Interviewer: What surface of the target does this nanobody cover?

Designer: A patch of helices, strands and loops on an RTX toxin-activating lysine-acyltransferase from Rhodanobacteraceae. Every structure and binding outcome here is computed, not measured.

Interviewer: The target sequence is: MSDDNYYLQLGWAATAMMKSDLYCRYPVACLDLWIRPAIQLGQIRFFFDRAGGLRGYVTWAFLSAEGEHRLLNDPEVILHLSEWNEGNRLWLLDFVVLGEKPRRRIRETMHLFACVDKAKSLRRDADGRVRKVTVWKHRHFPAP

The starting binder, numbered sequentially rather than by an antibody scheme, is: EVQLVESGGGLVQAGGSLRLSCVASGITVRDSNLAWYRQPPGNERDWVATINGGFTNYADSVKGRFTVSRDNAKNTLYLQMNSLEPEDTATYYCWDALNGIWGQGTLVTVSS

In silico complex, binder last:
């Protein structure tokens, strides 16, 4: 039943969030607001080490100009399910890496998007305001 | 140059069935995150179903009536639509969530 796979992924996301210094303080409702849409749409990828230990996850969306504007300017933005795929602006919405340097996982993530030139991510301050936007380009992560 | 080409739309009576196809090129359906969306006349595009690996999900409005599947040898995504209702009337689109690519759409009209 597809519900079992959904709850497995939700459990992985929750586990990664609990182990993250930043994400562990968010209300449990954030699983429904941020993670459920990603799982439903299949726009989530989990990271594992060689022993099968969970090392994090990434979620993404393809935003319209309007969706991008809301993401950048609303500290409490919640994207409606339909907004996740309204445009061609690739955003890494959540990027959690546990106990390792993130560059390897960014490389893995960029290689998922074979036909997309770049991705963006952001960091927010304690007030939820955007502190930094990072642009990730394929040419910065060449195949080994 | 990912391309997604939908087909199989048409006019069908309520209670009927249709199977939509989405033929992919430039990607491998087996390795992709693919979805079906639909856009009813005058309305926004709504998510219908997703297939990613062995994982499938459906919108509540179609659960139990629609089945998404794939044929890796033909590099094709399918949407089997049963027990169709007039509310299912829409243009149906295939979506590649890894590359951000839409198909051109195929029109399904369900008459009462």
């Amino acid at each position: 039943m597809s519900d079992d796979n959904y709850y497995l992924q939700l459990g992985w996301a929750a586990t990664a969030m609990m182990k993250s210094d930043l994400y562990c303080r968010y209300p449990v409702a954030c699983l429904d607001l941020w993670i459920r849409p990603a799982i439903q749409l299949g726009q989530i990828r989990f990271f594992f080490d060689r022993a099968g230990g969970l090392r994090g996850y990434v979620t993404w969306a393809f935003l319209s100009a309007e969706g991008e504007h809301r993401l950048l300017n609303d500290p409490e933005v919640i994207l409606h399910l339909s907004e996740w795929n309204e445009g061609n602006r690739l955003w890494l919405l959540d990027f959690v890496v546990l106990g390792e340097k993130p560059r390897r996982r960014i490389r893995e993530t960029m290689h998922l998007f074979a036909c997309v030139d770049k991705a963006k991510s952001l960091r927010r301050d304690a007030d939820g305001r955007v502190r930094k936007v990072t642009v990730w380009k394929h040419r910065h992560f060449p195949a080994p | 140059e990912v391309q997604l080409v939908e087909s199989g739309g048409g006019l069908v009576q309520a209670g009927g069935s249709l199977r939509l196809s989405c033929v992919a090129s430039g990607i491998t359906v087996r390795d992709s995150n693919l979805a079906w969306y639909r856009q009813p006349p005058g309305n926004e595009r709504d998510w219908v179903a997703t297939i990613n690996g062995g994982f499938t999900n459906y919108a509540d409005s179609v659960k139990g009536r629609f089945t998404v599947s794939r044929d890796n040898a033909k590099n094709t995504l399918y949407l089997q639509m049963n027990s169709l209702e007039p509310e299912d009337t829409a243009t149906y689109y295939c979506w590649d969530a890894l590359n951000g690519i839409w198909g051109q759409g195929t029109l399904v009209t369900v008459s009462s």

Each variant is compared with its parent, the best design so far. Is S32A worth pursuing?

Designer: Not for binding, which is predicted to stay about the same. Neither serine nor alanine at this CDR1 position keeps a steady hold on the target, and the parent stays.

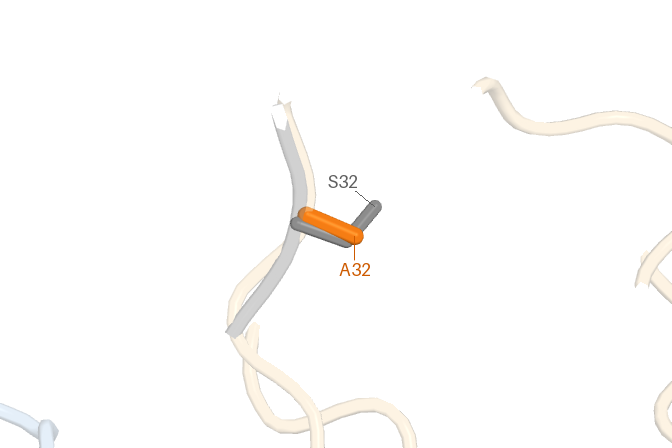
Binder change S32A, with no target residue near enough to draw (close-ups show old side chains gray, new ones orange and target residues blue). Dashes in these pictures mark polar contacts in a single prediction; the text follows the consensus of the predictions, so the two can differ.

Interviewer: I'm worried N33S+F55L+L98F might wreck binding. Should I be?

Designer: No, predicted binding improves greatly, and this becomes the parent. In CDR3, F98 keeps leucine's contact with target W60 and adds L112 and F113, plausibly filling a hydrophobic patch better. In CDR2, L55 reaches target Q9 as well as N5, while CDR1's S33 preserves the hydrogen bond to target G42's backbone. Binder W47 and N52 also gain bonds to the target backbone. No single change can take the credit.

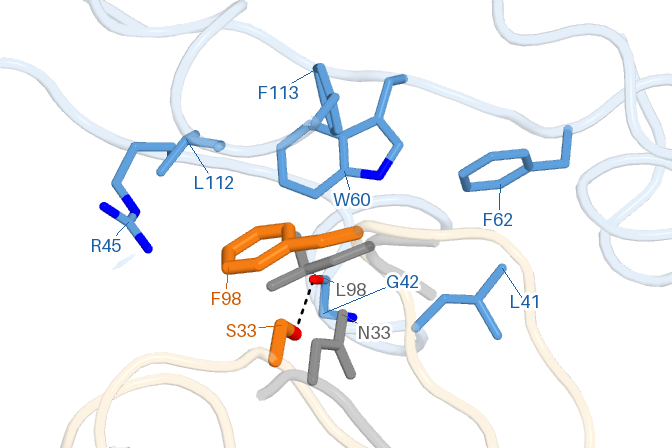
L98F and N33S beside target G42, W60, L112 and F113.

Interviewer: With T56N+N57L+A97I, would the complex be more or less stable?

Designer: Far less stable, by prediction, with no reliable placement of the binder. In the parent, CDR2's T56 and N57 hydrogen-bond to target N5 and I39, and CDR3's A97 sits against target Q43. Leucine lacks asparagine's polar group and isoleucine may crowd alanine's space, but the cause is uncertain.

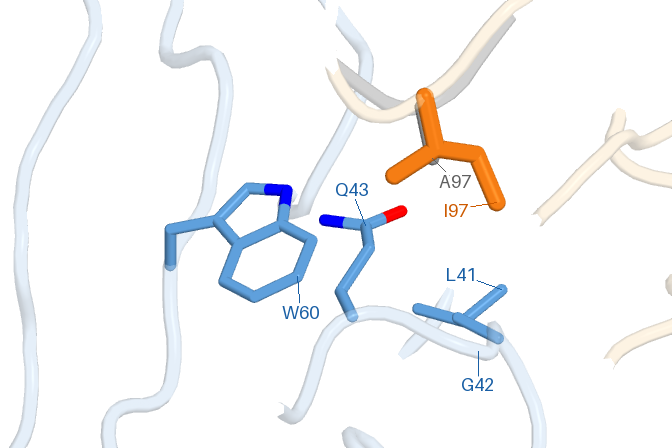
A97I beside target L41, G42, Q43 and W60.

Interviewer: Would T50D+L55F+F98Y be a step backward?

Designer: Yes, a large predicted one, leaving no trustworthy bound arrangement. CDR2's T50 normally bonds to target Q40's backbone and rests against L41, where a charge may be costly to bury. The changes at binder positions 55 and 98 could also contribute.

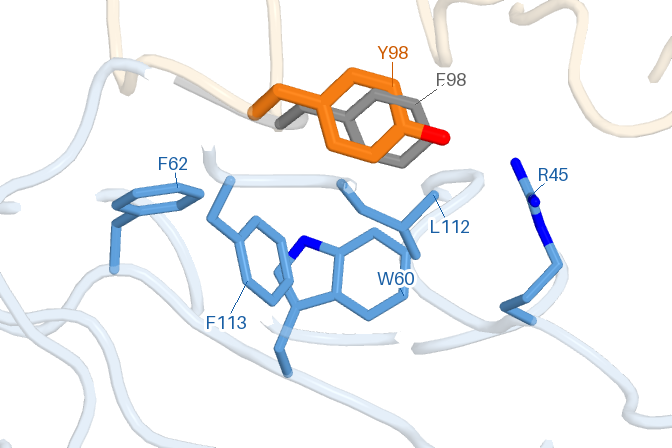
F98Y, laid onto the parent's pose, near target W60, L112 and F113.

Interviewer: Is T50S+N52D+F98Y predicted to improve on the parent?

Designer: No, it is far worse, and its placement is again uncertain. Serine drops a methyl group near target L41, aspartate alters CDR2's hydrogen-bond partner for target I44, and tyrosine brings a hydroxyl to the hydrophobic patch. F98Y appears in this variant and the previous one, but neither isolates it.

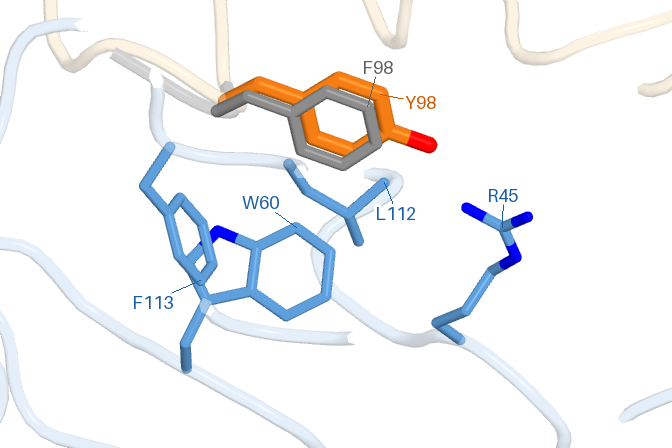
F98Y beside target R45, W60, L112 and F113.

Interviewer: What's F98R likely to do to binding?

Designer: Diminish it sharply, the prediction says. Packing against target W60, L112 and F113 disappears, and the arginine lies near target R45, apparently trading hydrophobic contact for repulsion between positive charges.

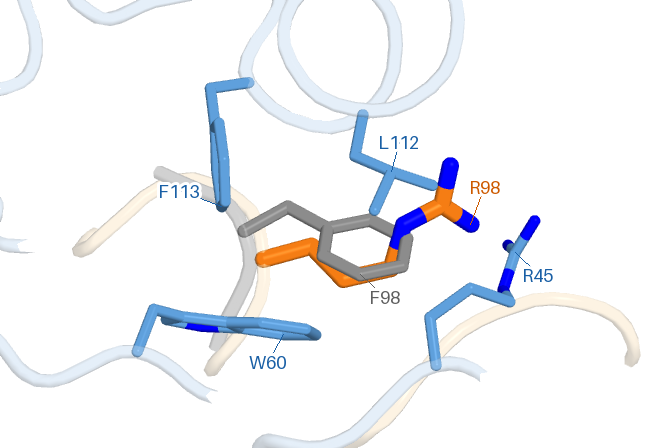
F98R beside target R45, W60, L112 and F113.

Interviewer: Is Y58F worth pursuing?

Designer: Not for predicted binding, which hardly moves, so the parent stays. This CDR2 tyrosine leans on target S2, while phenylalanine only grazes S2 and D4. The hydroxyl seems to matter little.

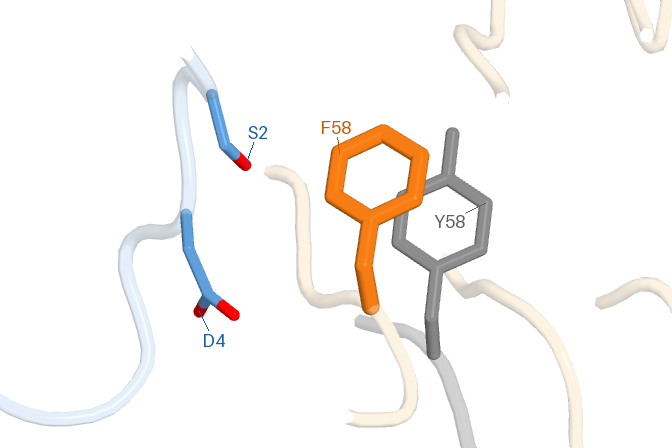
Y58F beside target S2 and D4.

Interviewer: Should I worry about S32A+S33N+F98L?

Designer: Yes, binding is predicted to worsen. Binder A32 has no lasting contact and N33 still bonds to target G42, but L98 loses target F113 while keeping W60 and L112. Less hydrophobic coverage is a plausible cause, though the changes come together.

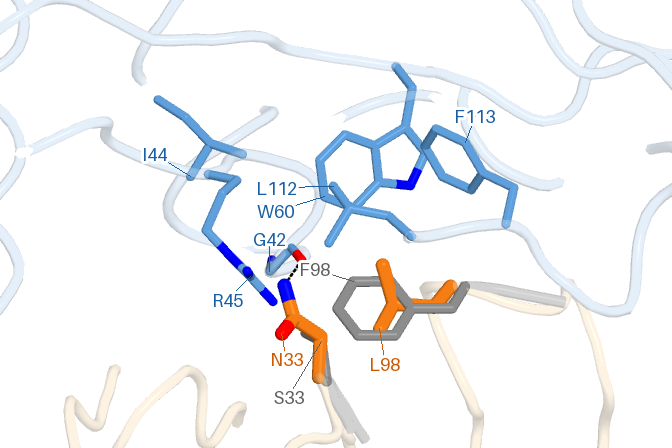
F98L and S33N beside target G42, W60, L112 and F113.

Interviewer: If S32A alone went into the current parent, would the complex be more or less stable?

Designer: More stable, as modelled, and it becomes the parent. A32 still has no steady target partner, although binder Y58's backbone gains a hydrogen bond to target D4. The effect may be indirect, and the local contacts don't explain why the same change is neutral in the starting design.

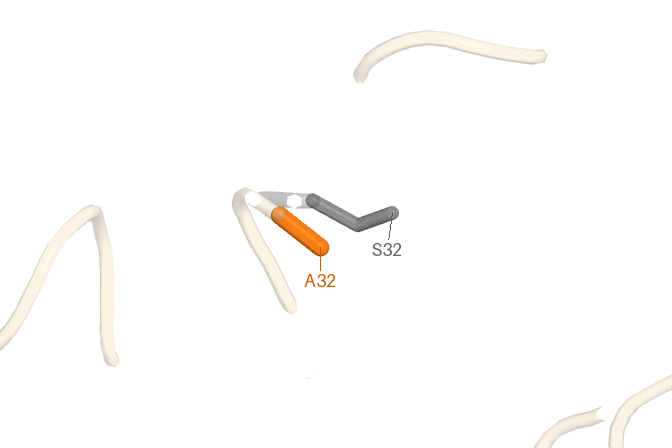
S32A, with no target residue near enough to draw.

Interviewer: Would T50P set this binder back?

Designer: Yes, predicted binding is far worse, and no dependable pose emerges. Proline has neither a hydroxyl nor a backbone NH to donate, so it probably forfeits the bond to target Q40 and may distort the binder's strand.

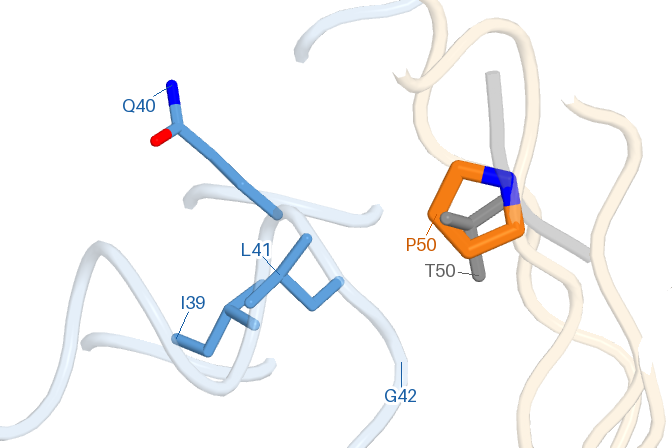
T50P beside target I39, Q40, L41 and G42.

Interviewer: Is F98P expected to be an improvement?

Designer: No, a large step backward. Proline still touches target W60, L112 and F113, so the list of partners doesn't explain it. Its small ring may cover them less fully or strain CDR3. Binder N57 also loses contact with target I39.

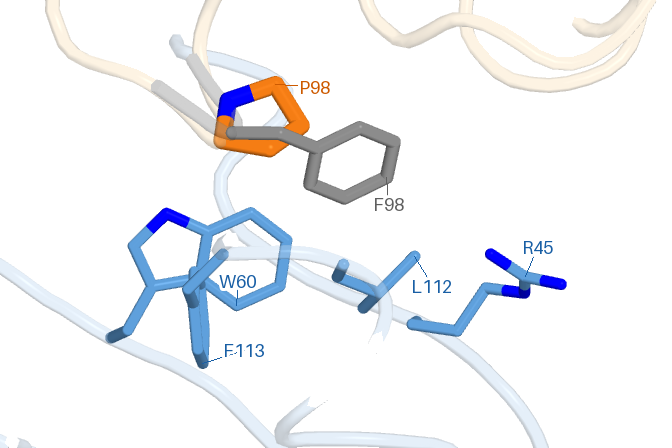
F98P beside target R45, W60, L112 and F113.

Interviewer: What's F98W likely to do?

Designer: Likely diminish binding, according to the prediction. Tryptophan keeps phenylalanine's partners and adds target R45, but the bigger ring may fit less comfortably. Touching more residues need not help.

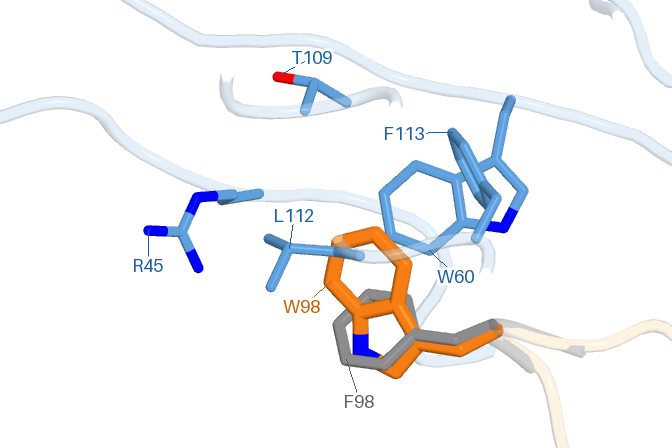
F98W beside target R45, W60, T109, L112 and F113.

Interviewer: Is L55I+F98G+N99K worth pursuing?

Designer: No, it is predicted to bind far worse. Binder I55 loses leucine's contact with target W12, and G98 only brushes the hydrophobic patch. In CDR3, K99 bonds to the backbone of target L112 instead of C115, and binder T56 loses its bonds to target D3 and N5. Any of these could contribute.

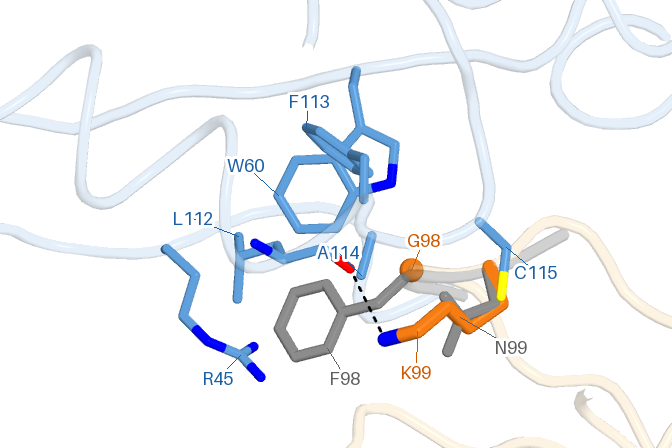
N99K and F98G beside target W60, L112, F113, A114 and C115.

Interviewer: I'm worried about T50K+N99T+G100P. Should I be?

Designer: Yes, computed binding falls steeply. Binder K50 reaches across target I39 to G42, and CDR3's P100 settles against target F62. However, T99 gives up target C115, and framework residues Y37 and W47 lose target N85 and L41 respectively. The new contacts may come at the cost of the overall fit.

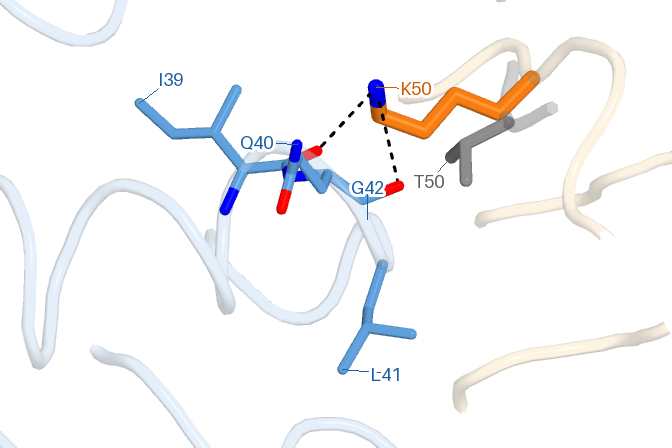
T50K beside target I39, Q40, L41 and G42.

Interviewer: Would G53D make the complex more or less stable?

Designer: More stable, by prediction, and it becomes the parent. This CDR2 glycine has no steady contact, whereas aspartate just reaches target R45. Opposite charges may help, although no salt bridge appears there. Framework K63 also gains contact with target D4, while binder N57 loses target I39.

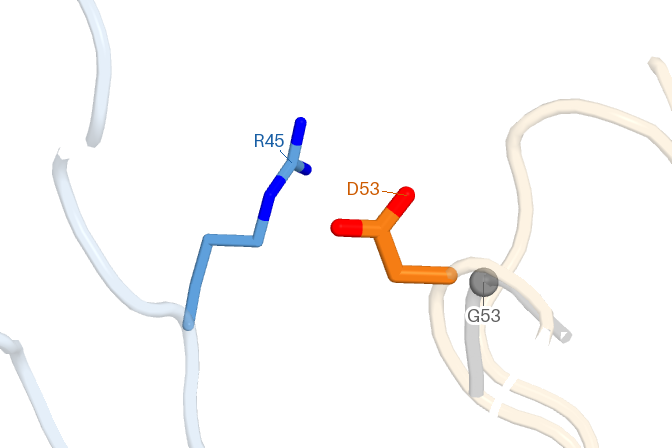
G53D beside target R45.

Interviewer: Would N52L be a step backward?

Designer: Yes, modelled binding worsens greatly. Leucine still lies against target G42, but its side chain cannot hydrogen-bond to I44's backbone, a likely reason. Binder T56 also loses bonds to the backbone of target D3 and N5.

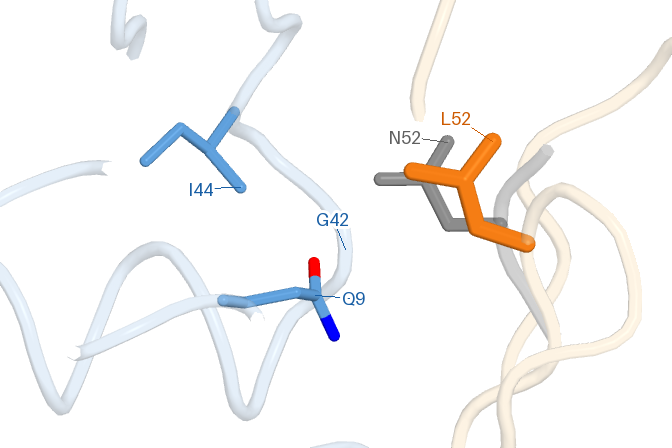
N52L beside target Q9, G42 and I44.

Interviewer: Is S33N predicted to improve on the parent?

Designer: No, it is a large step backward. Both residues bond to target G42's backbone, so that contact doesn't explain it. The larger asparagine may shift the binder, since its K63 loses target D4 while its N57 gains bonds to target Y6 and I39.

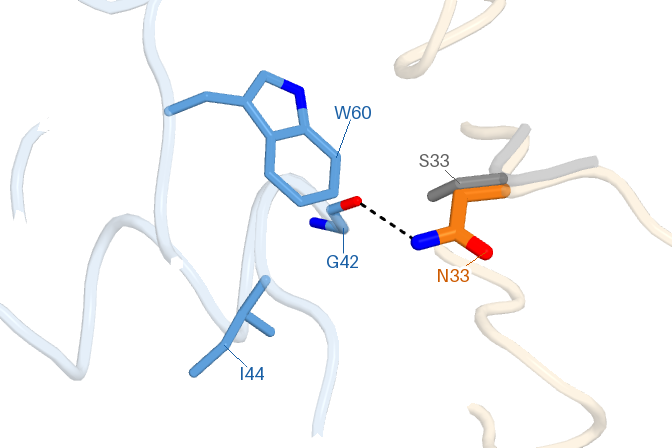
S33N beside target G42, I44 and W60.

Interviewer: What's N52D likely to do to binding?

Designer: It is expected to diminish it greatly. Aspartate gains a salt bridge with target R45 but, like leucine, loses the bond to I44's backbone. That suggests the site needs asparagine's hydrogen-bond donor. Binder W47 also loses its bond to target Q40.

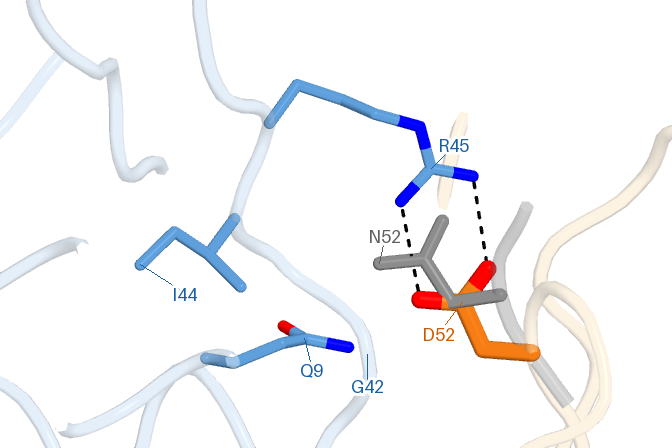
N52D beside target Q9, G42, I44 and R45.

Interviewer: Which design comes out best overall?

Designer: The one carrying S32A+N33S+G53D+F55L+L98F, predicted to bind far better than the start, with a confidently modelled interface. Its sequence is: EVQLVESGGGLVQAGGSLRLSCVASGITVRDASLAWYRQPPGNERDWVATINDGLTNYADSVKGRFTVSRDNAKNTLYLQMNSLEPEDTATYYCWDAFNGIWGQGTLVTVSS

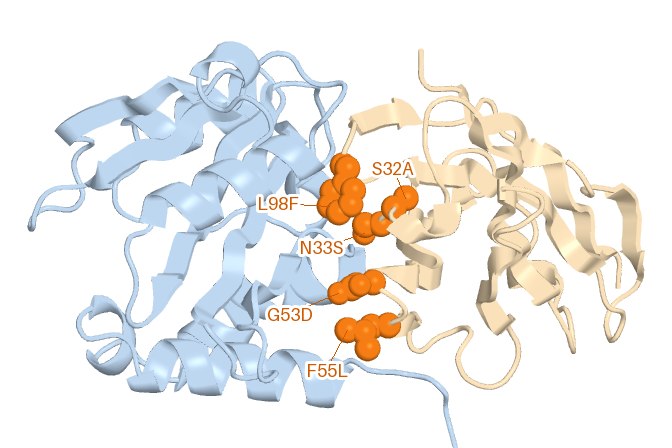
The final complex, with the target pale blue, the binder pale orange and side chains that differ from the start as orange spheres.

Interviewer: So what does this target want from a binder?

Designer: The predictions favor phenylalanine at binder position 98, against target W60, L112 and F113. They favor compact, neutral hydrogen-bonding side chains, S33, T50 and N52, along the target backbone from Q40 to I44. Around these, binder L55 meets target N5, Q9 and W12, binder W95 covers target F62 and N85, and binder N99 holds target C115. Aspartate at binder position 53 helps near target R45, as does alanine at 32 in the later background.

They argue against arginine, proline or tryptophan at binder position 98, proline at 50, asparagine at 33, and trading N52's bond to the target backbone for either a hydrophobic side chain or a salt bridge.